Researcher: The target is a GyrI-like domain-containing protein from an unclassified Acutalibacter.

Target sequence: MLTENAVIERVHLDTPIYMTGLSLVSSGLPPAFESLGLLWDRFHNNGSIPYTVDPPVEIGVSINNKDYLVGCQTFIQGQGSGLTSFTIPVGDYIKGSFSAGSFGELVDERLQTIWEDISRWAGEHGIVLSDSFSVEVYPQNTVDLERPEMYCLCPIKGTDL

Starting minibinder: MKSKKSQKQSEAQRRRFEKAGKRFRAVKARLKANGGTFETLDDEDYVELMSFRPFKFLLWLDQ

Structure prediction before any mutation:
């Protein structure tokens, strides 16, 4: 399968990105694939989250061997009861940007292959990645675009929580 | 009621993780048939599982 329209680049994040949402672990759901889909459903059935950025941005965070978070970007840190906050730290990342012919294809096909692209690019450039977390960023209105797009961030070793 | 955008996102994520689960179970079935374990994965099965990077965390916890 040909991977097209992916852009892989090293970026520096000058300011942290704040997000607030739900945690798989805190939700009491078992660590199973079906639970991850349920977590997205619960997030969208949750009431409004305060201090969300405008236009809205949804974020998934995989915290390696510990948790998965689903939420939205906020402009301040910290949140109310029943929610989990996470700060994507200042530092260096490999950013993988990509698009697809539909939102379904974007999420269940292209998103799955971007990690191979990121890893290969990093190896070719002599860059060591951190395994501590990874970030999925869903821009506003991407679901409605004719050609939906998103990006992922993978921290470079030295960018840690 | 969820917005139409939220509904599409949730549906795509459910499908994403259902596909990942099917692939994981298929790899487990192949291992069981061959008397192997996750430590004995061939390269093809390893790449297939690891291509769903968000699932590495959950695979570890499922032990």
């Amino acid at each position: 399968m040909l991977t097209e329209n992916a852009v892989i680049e090293r970026v520096h994040l000058d300011t942290p990105i704040y997000m607030t949402g739900l945690s798989l672990v805190s939700s009491g759901l078992p660590p199973a694939f079906e639970s991850l889909g349920l977590l997205w459903d619960r997030f969208h059935n949750n009431g409004s989250i305060p201090y969300t950025v405008d236009p809205p941005v949804e974020i998934g965070v995989s915290i390696n061997n510990k948790d998965y978070l689903v939420g939205c970007q906020t402009f301040i840190q910290g949140q109310g009861s029943g929610l989990t906050s996470f700060t994507i730290p200042v530092g260096d990342y490999i950013k993988g940007s990509f698009s697809a012919g539909s939102f379904g294809e974007l999420v269940d096909e292209r998103l799955q292959t971007i990690w191979e692209d990121i890893s290969r690019w990093a190896g070719e450039h002599g860059i060591v990645l951190s395994d501590s977390f990874s970030v999925e960023v869903y821009p506003q209105n991407t679901v409605d675009l004719e050609r939906p797009e998103m990006y992922c961030l993978c921290p470079i070793k030295g960018t840690d929580l | 009621m969820k917005s139409k955008k939220s509904q599409k996102q949730s549906e795509a994520q459910r499908r994403r993780f259902e596909k990942a689960g099917k692939r994981f179970r298929a790899v487990k079935a192949r291992l069981k048939a061959n008397g192997g374990t996750f430590e004995t994965l061939d390269d093809e099965d390893y790449v297939e599982l690891m291509s769903f990077r968000p699932f590495k965390f959950l695979l570890w916890l499922d032990q």

Modeller: All structures and binding effects here are computed predictions, not measurements.

Researcher: If the binder takes p.Ala20Pro/p.Phe52His, what happens to binding?

Modeller: Predicted binding decreases, so the starting design remains the current lead. Pro20 still touches target Phe33, but proline may distort the first helix: nearby binder Arg16 and Lys19 lose contact with target Asp108. Loop position 52 also trades target Gln112 for Phe33.

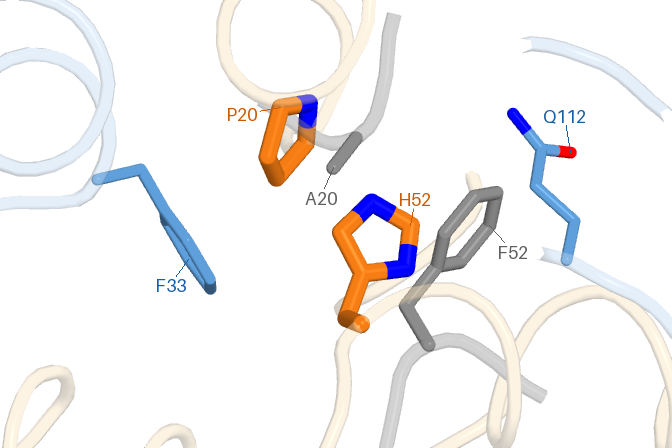
Replacements p.Ala20Pro/p.Phe52His near target Phe33 and Gln112, with old side chains gray, new ones orange and target residues blue. In every panel, a dashed line is a polar contact in that particular model; the text counts only contacts that most of the models share.

Researcher: Does p.Gln13His/p.Arg15Lys/p.Asp45Glu/p.Leu61Phe strengthen or weaken the complex?

Modeller: It strengthens the modelled complex and becomes the current lead. Gln13 hydrogen-bonds to target Trp40 and Tyr138, whereas His13 rests against both and Val107, so a ring may suit this largely aromatic site. Binder Arg16 gains a hydrogen bond to that tyrosine. Lys15 gives up the salt bridge to target Asp108, Phe61 keeps the contact with target Pro31, and position 45 has no steady partner.

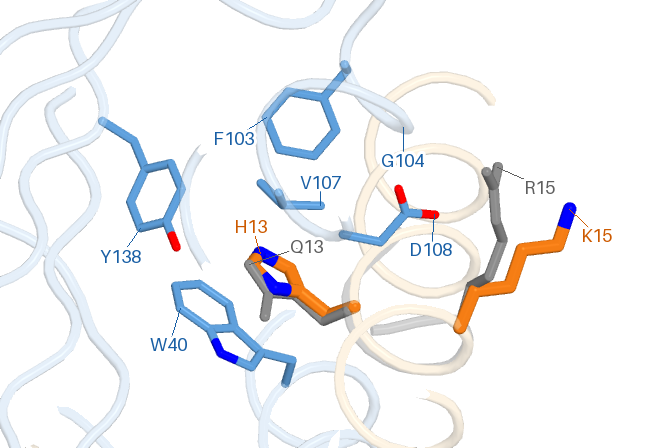
Replacements p.Gln13His/p.Arg15Lys with target Trp40, Val107, Asp108 and Tyr138.

Researcher: Suppose p.His13Ile/p.Arg14Glu were present. Would this be a poorer binder?

Modeller: Yes, a much poorer one by prediction, and its placement is uncertain. It removes the His13 ring and the Arg14 salt bridge to target Asp41, where glutamate would plausibly be repelled.

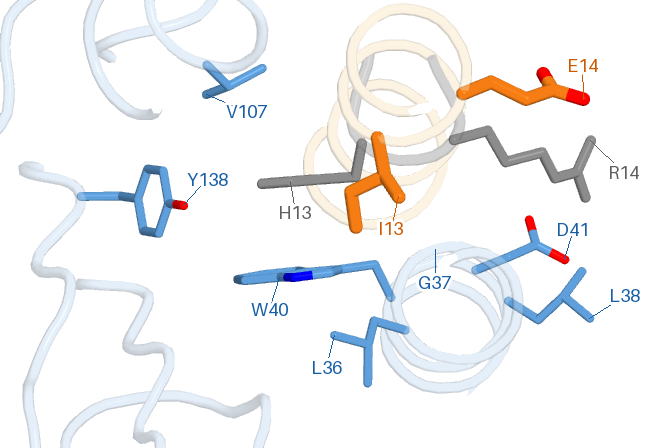
Replacements p.His13Ile/p.Arg14Glu laid onto the earlier pose, with target Trp40, Asp41 and Tyr138.

Researcher: Does p.Lys2Ala/p.Ala20Ile/p.Val47Ile/p.Phe55Lys hurt binding?

Modeller: No, it is predicted to help, and this becomes the current lead. Ile20 reaches target Gln112 as well as Phe33, while Ile47, in the second helix, extends from target Glu116 to Trp115 and Ser119. Both larger side chains may fill spare room. Position 55 leaves target Phe33, Leu36 and Tyr68 for a backbone hydrogen bond to Asp131, and Ala2 bonds through its backbone to target Asn45. The credit can't be divided among them.

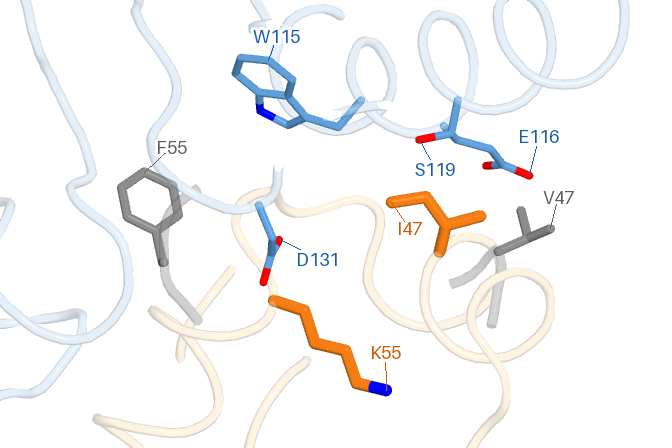
Replacements p.Val47Ile/p.Phe55Lys, the old binder laid onto the new pose, with target Trp115, Glu116, Ser119 and Asp131.

Researcher: Give me a call on p.Gln9Ala/p.Arg53Val/p.Pro54Ala/p.Phe57Leu: keep, cut or indifferent?

Modeller: Cut; predicted binding worsens sharply. In the current lead, loop residue Arg53 lies against target Trp115, forms a salt bridge with Asp131 and hydrogen-bonds to Ser130 and Ser134, while binder Pro54 sits against target Asn64 and Phe133. Val53 and Ala54 hold no steady contact. In the third helix, Leu57 only grazes target Leu36 and Tyr68, where phenylalanine nestles. Ala9 keeps just target Phe103.

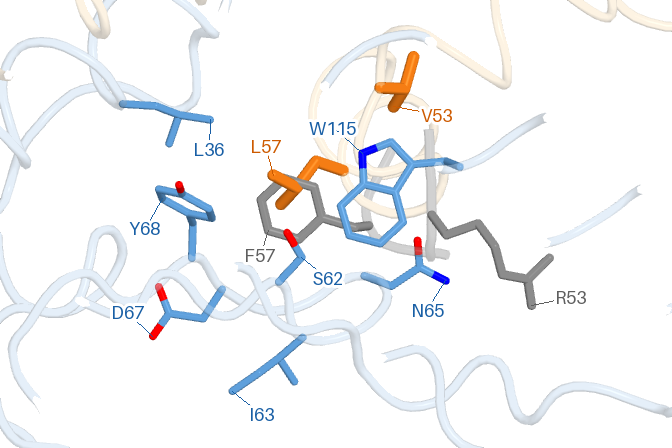
Replacements p.Arg53Val/p.Phe57Leu with target Leu36, Ser62, Tyr68 and Trp115.

Researcher: What happens to binding with p.His13Asp/p.Glu48Arg?

Modeller: Expected binding drops steeply, and no reliable pose emerges. Glu48 scarcely reaches target Glu116, so I suspect Asp13 more: burying a carboxylate by target Trp40 and Val107 is likely to be costly.

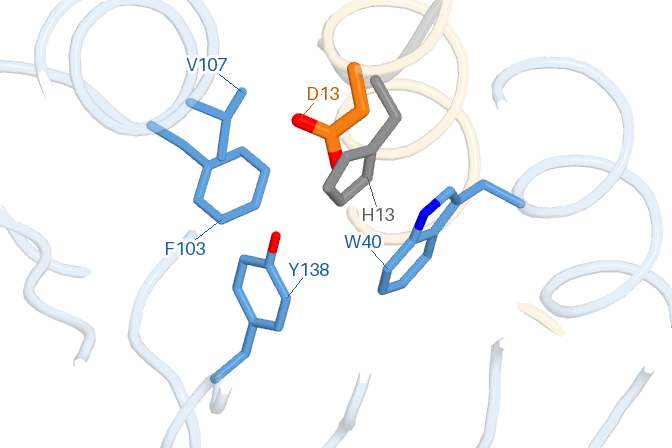
Replacement p.His13Asp laid onto the earlier pose, with target Trp40, Phe103, Val107 and Tyr138.

Researcher: Is the complex stronger or weaker with p.Phe17Glu/p.Glu18His/p.Phe24Lys/p.Phe57Ile?

Modeller: Far weaker in the prediction, which can't place the binder with confidence. Binder Phe17 covers target Phe33, Leu36 and Trp40, and binder Phe24 also meets Phe33. Charged replacements probably suit this greasy surface badly. The Phe57 ring goes too, while position 18 has little contact to lose.

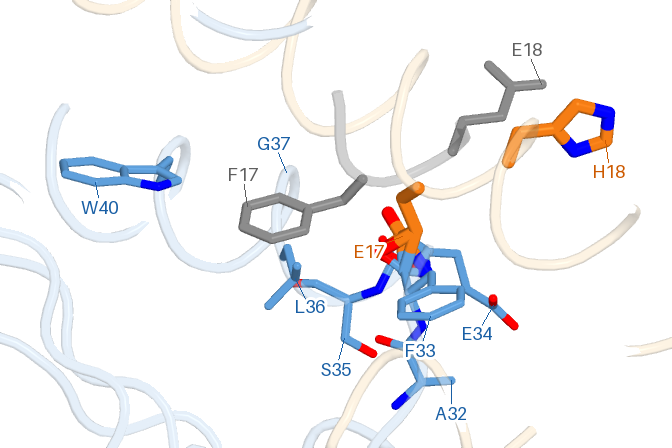
Replacements p.Phe17Glu/p.Glu18His with target Phe33, Glu34, Leu36 and Trp40.

Researcher: Would p.Gln9Gly/p.Leu58Val make it a poorer binder?

Modeller: No, a better one as modelled, and it becomes the current lead. Both replacements shed contact: Gly9 only brushes target His44, Phe103 and Val143, and Val58 retreats from target Phe33. Binder Met50 and Phe57 now reach Phe33, so the binder may settle differently, but the contacts don't clearly explain the gain.

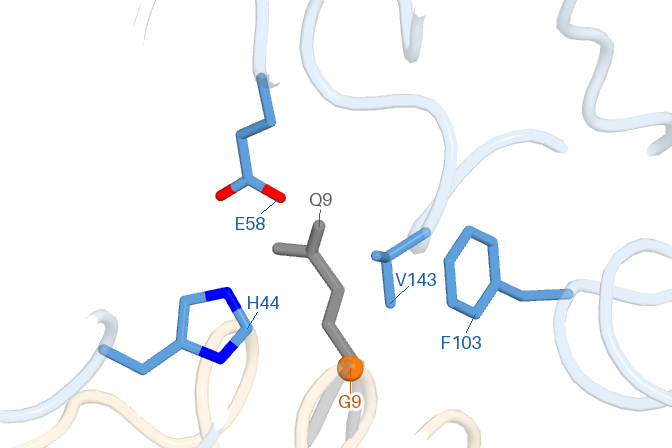
Replacement p.Gln9Gly with target His44, Glu58, Phe103 and Val143.

Researcher: Does binding suffer with p.Lys15Glu/p.Lys19Leu/p.Phe57Gln/p.Phe61Tyr?

Modeller: Yes, predicted binding suffers badly, with no trustworthy pose. Glu15 puts an acid near target Asp108, and Leu19 cannot make the lysine's hydrogen bond to that residue's backbone. Gln57 replaces an aromatic ring with an amide. Phe61 sits among target Leu24, Pro31, Ala32, Phe33 and Leu36, where a tyrosine hydroxyl might be unwelcome.

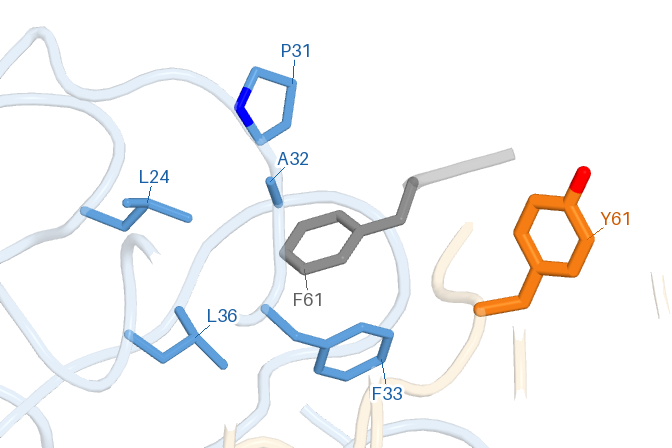
Replacement p.Phe61Tyr laid onto the earlier pose, with target Leu24, Pro31, Phe33 and Leu36.

Researcher: Keep, cut or indifferent on p.His13Met/p.Arg53Leu?

Modeller: Cut; computed binding is much worse. Met13 retains target Trp40 and Tyr138, swapping Val107 for Phe103. Leu53 abandons the arginine's whole network around target Trp115 and Asp131 and touches Phe33 instead, which looks the greater loss. Binder Phe17 also slips off target Gly37 and Trp40.

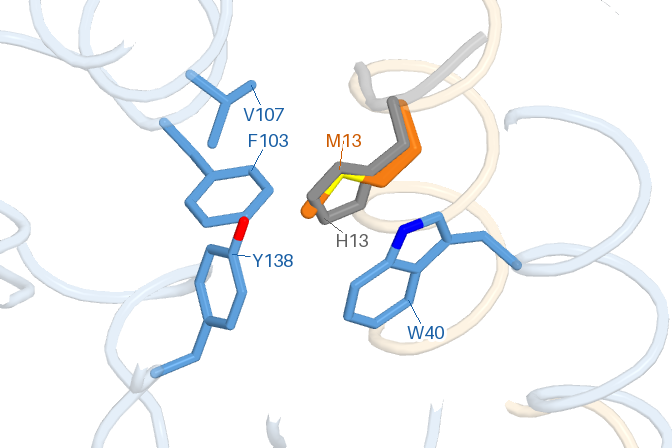
Replacement p.His13Met with target Trp40, Phe103, Val107 and Tyr138.

Researcher: How does binding respond to p.Ser10Asn/p.Ile47Tyr?

Modeller: It is predicted to decrease, so the current lead stands. Asn10 preserves the hydrogen bond to target His44, and Tyr47 meets target Trp115, Glu116 and Ser119 as isoleucine does. The extra bulk may shift the binder, since its Ser6 loses a hydrogen bond to target His44 and its Phe17 leaves target Trp40.

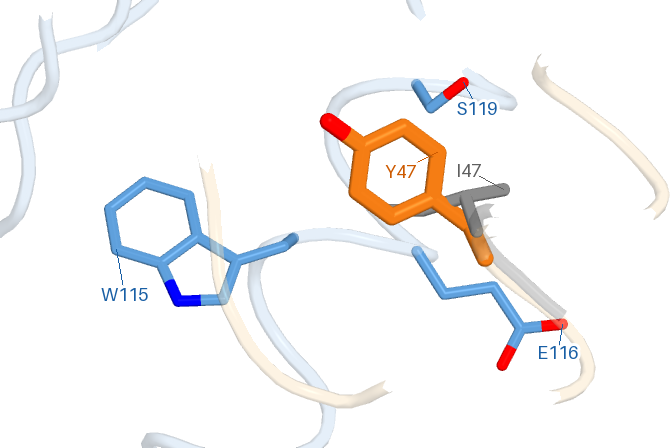
Replacement p.Ile47Tyr with target Trp115, Glu116 and Ser119.

Researcher: Does p.Lys19Leu/p.Phe57Asp strengthen or weaken the complex?

Modeller: It greatly weakens the predicted complex. Leu19 touches target Asp108 without the hydrogen bond. Phe57 rests on target Phe33, Leu36, Ser62 and Tyr68 and pairs backbone to backbone with Asn64, whereas Asp57 merely skims target Asn65. A small acid probably cannot fill that mostly nonpolar site.

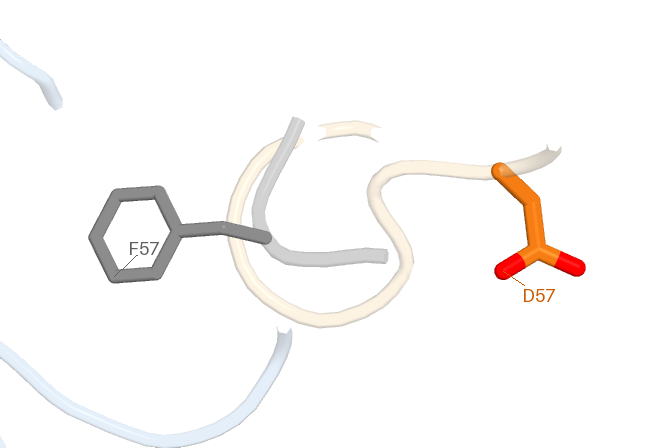
Replacement p.Phe57Asp, the old binder laid onto the new pose, with no target residue close enough to draw.

Researcher: Suppose it carried p.Lys15Tyr/p.Glu48Gln/p.Arg53Ile/p.Phe61His. Would it bind more poorly?

Modeller: Yes, far more poorly, according to the prediction. Tyr15 leans on target Asp108, and Gln48 removes a like charge near target Glu116, but any benefit seems swamped. Ile53 trades the arginine's network for target Phe33, and the more polar His61 loses the patch around target Leu24 and Pro31.

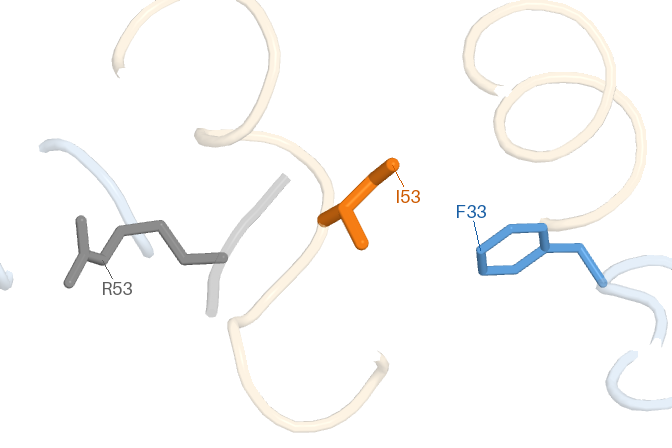
Replacement p.Arg53Ile, the old binder laid onto the new pose, with target Phe33.

Researcher: Does p.Gly9Ser/p.Glu18Lys/p.Ser51Gly/p.Trp60Ile hurt binding?

Modeller: Yes, it hurts predicted binding severely. Trp60 spans target Leu24, Val25, Pro31, Asn65, Lys66 and Asp67, while Ile60 keeps only Asn65 and Lys66, suggesting that a broad ring matters here. Ser9 meets target Phe103. Positions 18 and 51 remain marginal, though glycine could loosen the binder's loop.

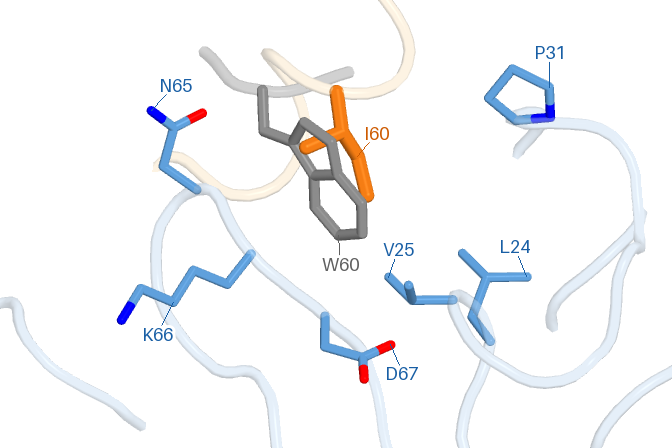
Replacement p.Trp60Ile with target Leu24, Val25, Pro31, Asn65, Lys66 and Asp67.

Researcher: What's your call on p.Ala12Ser/p.Glu18Asp/p.Lys19Arg/p.Phe24Met?

Modeller: Cut; modelled binding falls a long way, and the contacts only partly explain it. Ser12 still meets target Phe103, Met24 still meets target Phe33, and Arg19 forms a salt bridge with target Asp108. However, Asp18 sits near the like charge of target Glu34, and binder Ile47, Met50 and Arg53 lose some packing.

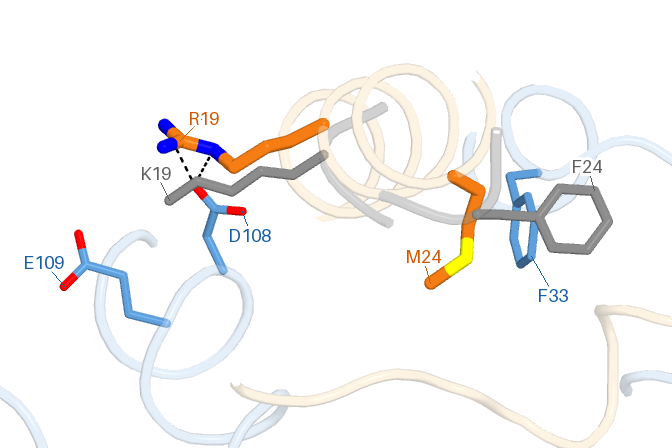
Replacements p.Lys19Arg/p.Phe24Met with target Phe33, Asp108 and Glu109.

Researcher: What happens to binding if p.His13Arg/p.Arg25His/p.Glu48Ala/p.Phe57Ile is introduced?

Modeller: Predicted binding decreases sharply. Arg13 gains a hydrogen bond to target His44 and a salt bridge to Glu58, but binder Arg16 loses its bond to target Tyr138. His25 forfeits the salt bridge to target Glu34, and Ala48 has no steady contact. Of the phenylalanine's partners, Ile57 keeps only target Tyr68, so hydrophobicity alone seems insufficient there.

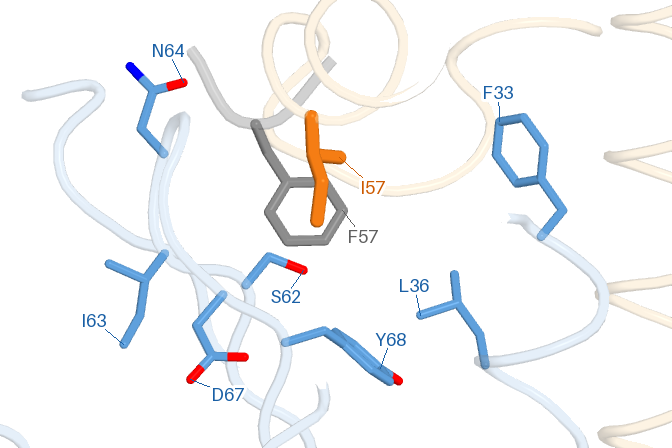
Replacement p.Phe57Ile with target Phe33, Leu36, Ser62, Asn64 and Tyr68.

Researcher: Which design is best overall?

Modeller: The current lead, with a confidently modelled interface and far better predicted binding than the start. It carries p.Lys2Ala/p.Gln9Gly/p.Gln13His/p.Arg15Lys/p.Ala20Ile/p.Asp45Glu/p.Val47Ile/p.Phe55Lys/p.Leu58Val/p.Leu61Phe.

Final sequence: MASKKSQKGSEAHRKRFEKIGKRFRAVKARLKANGGTFETLDDEEYIELMSFRPKKFVLWFDQ

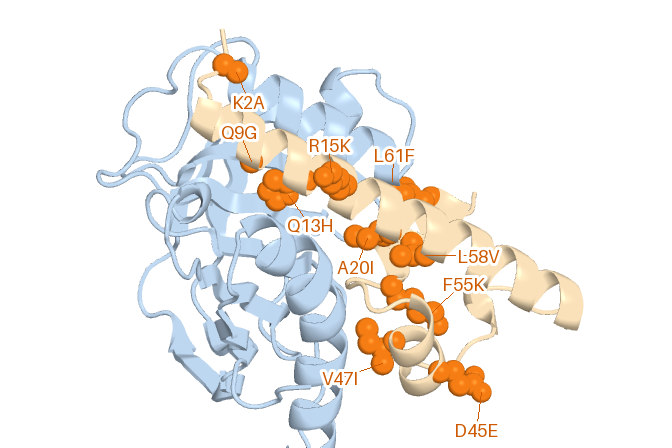
The whole final complex, target pale blue and binder pale orange, with side chains that differ from the start as orange spheres.

Researcher: What does this target want from a binder?

Modeller: The predictions favor nonpolar cover around target Phe33 and Leu36, supplied by binder Phe17, Ile20, Phe24, Phe57 and Phe61, with Trp60 extending it toward target Leu24 and Pro31. They favor histidine at binder position 13, against target Trp40 and Tyr138, and isoleucine at 47, against target Trp115. Binder Arg53 appears to anchor the loop by combining packing with polar bonds around target Asp131, alongside binder Pro54. Binder Arg14, Arg16 and Arg25 complement target Asp41, Glu136 and Glu34, respectively.

The predictions argue against aliphatic residues at binder position 53, losing the aromatic rings at 57 and 60, acids at 13, 14 or 17, and proline within the first helix. Every variant combines replacements, so each of these preferences is an inference.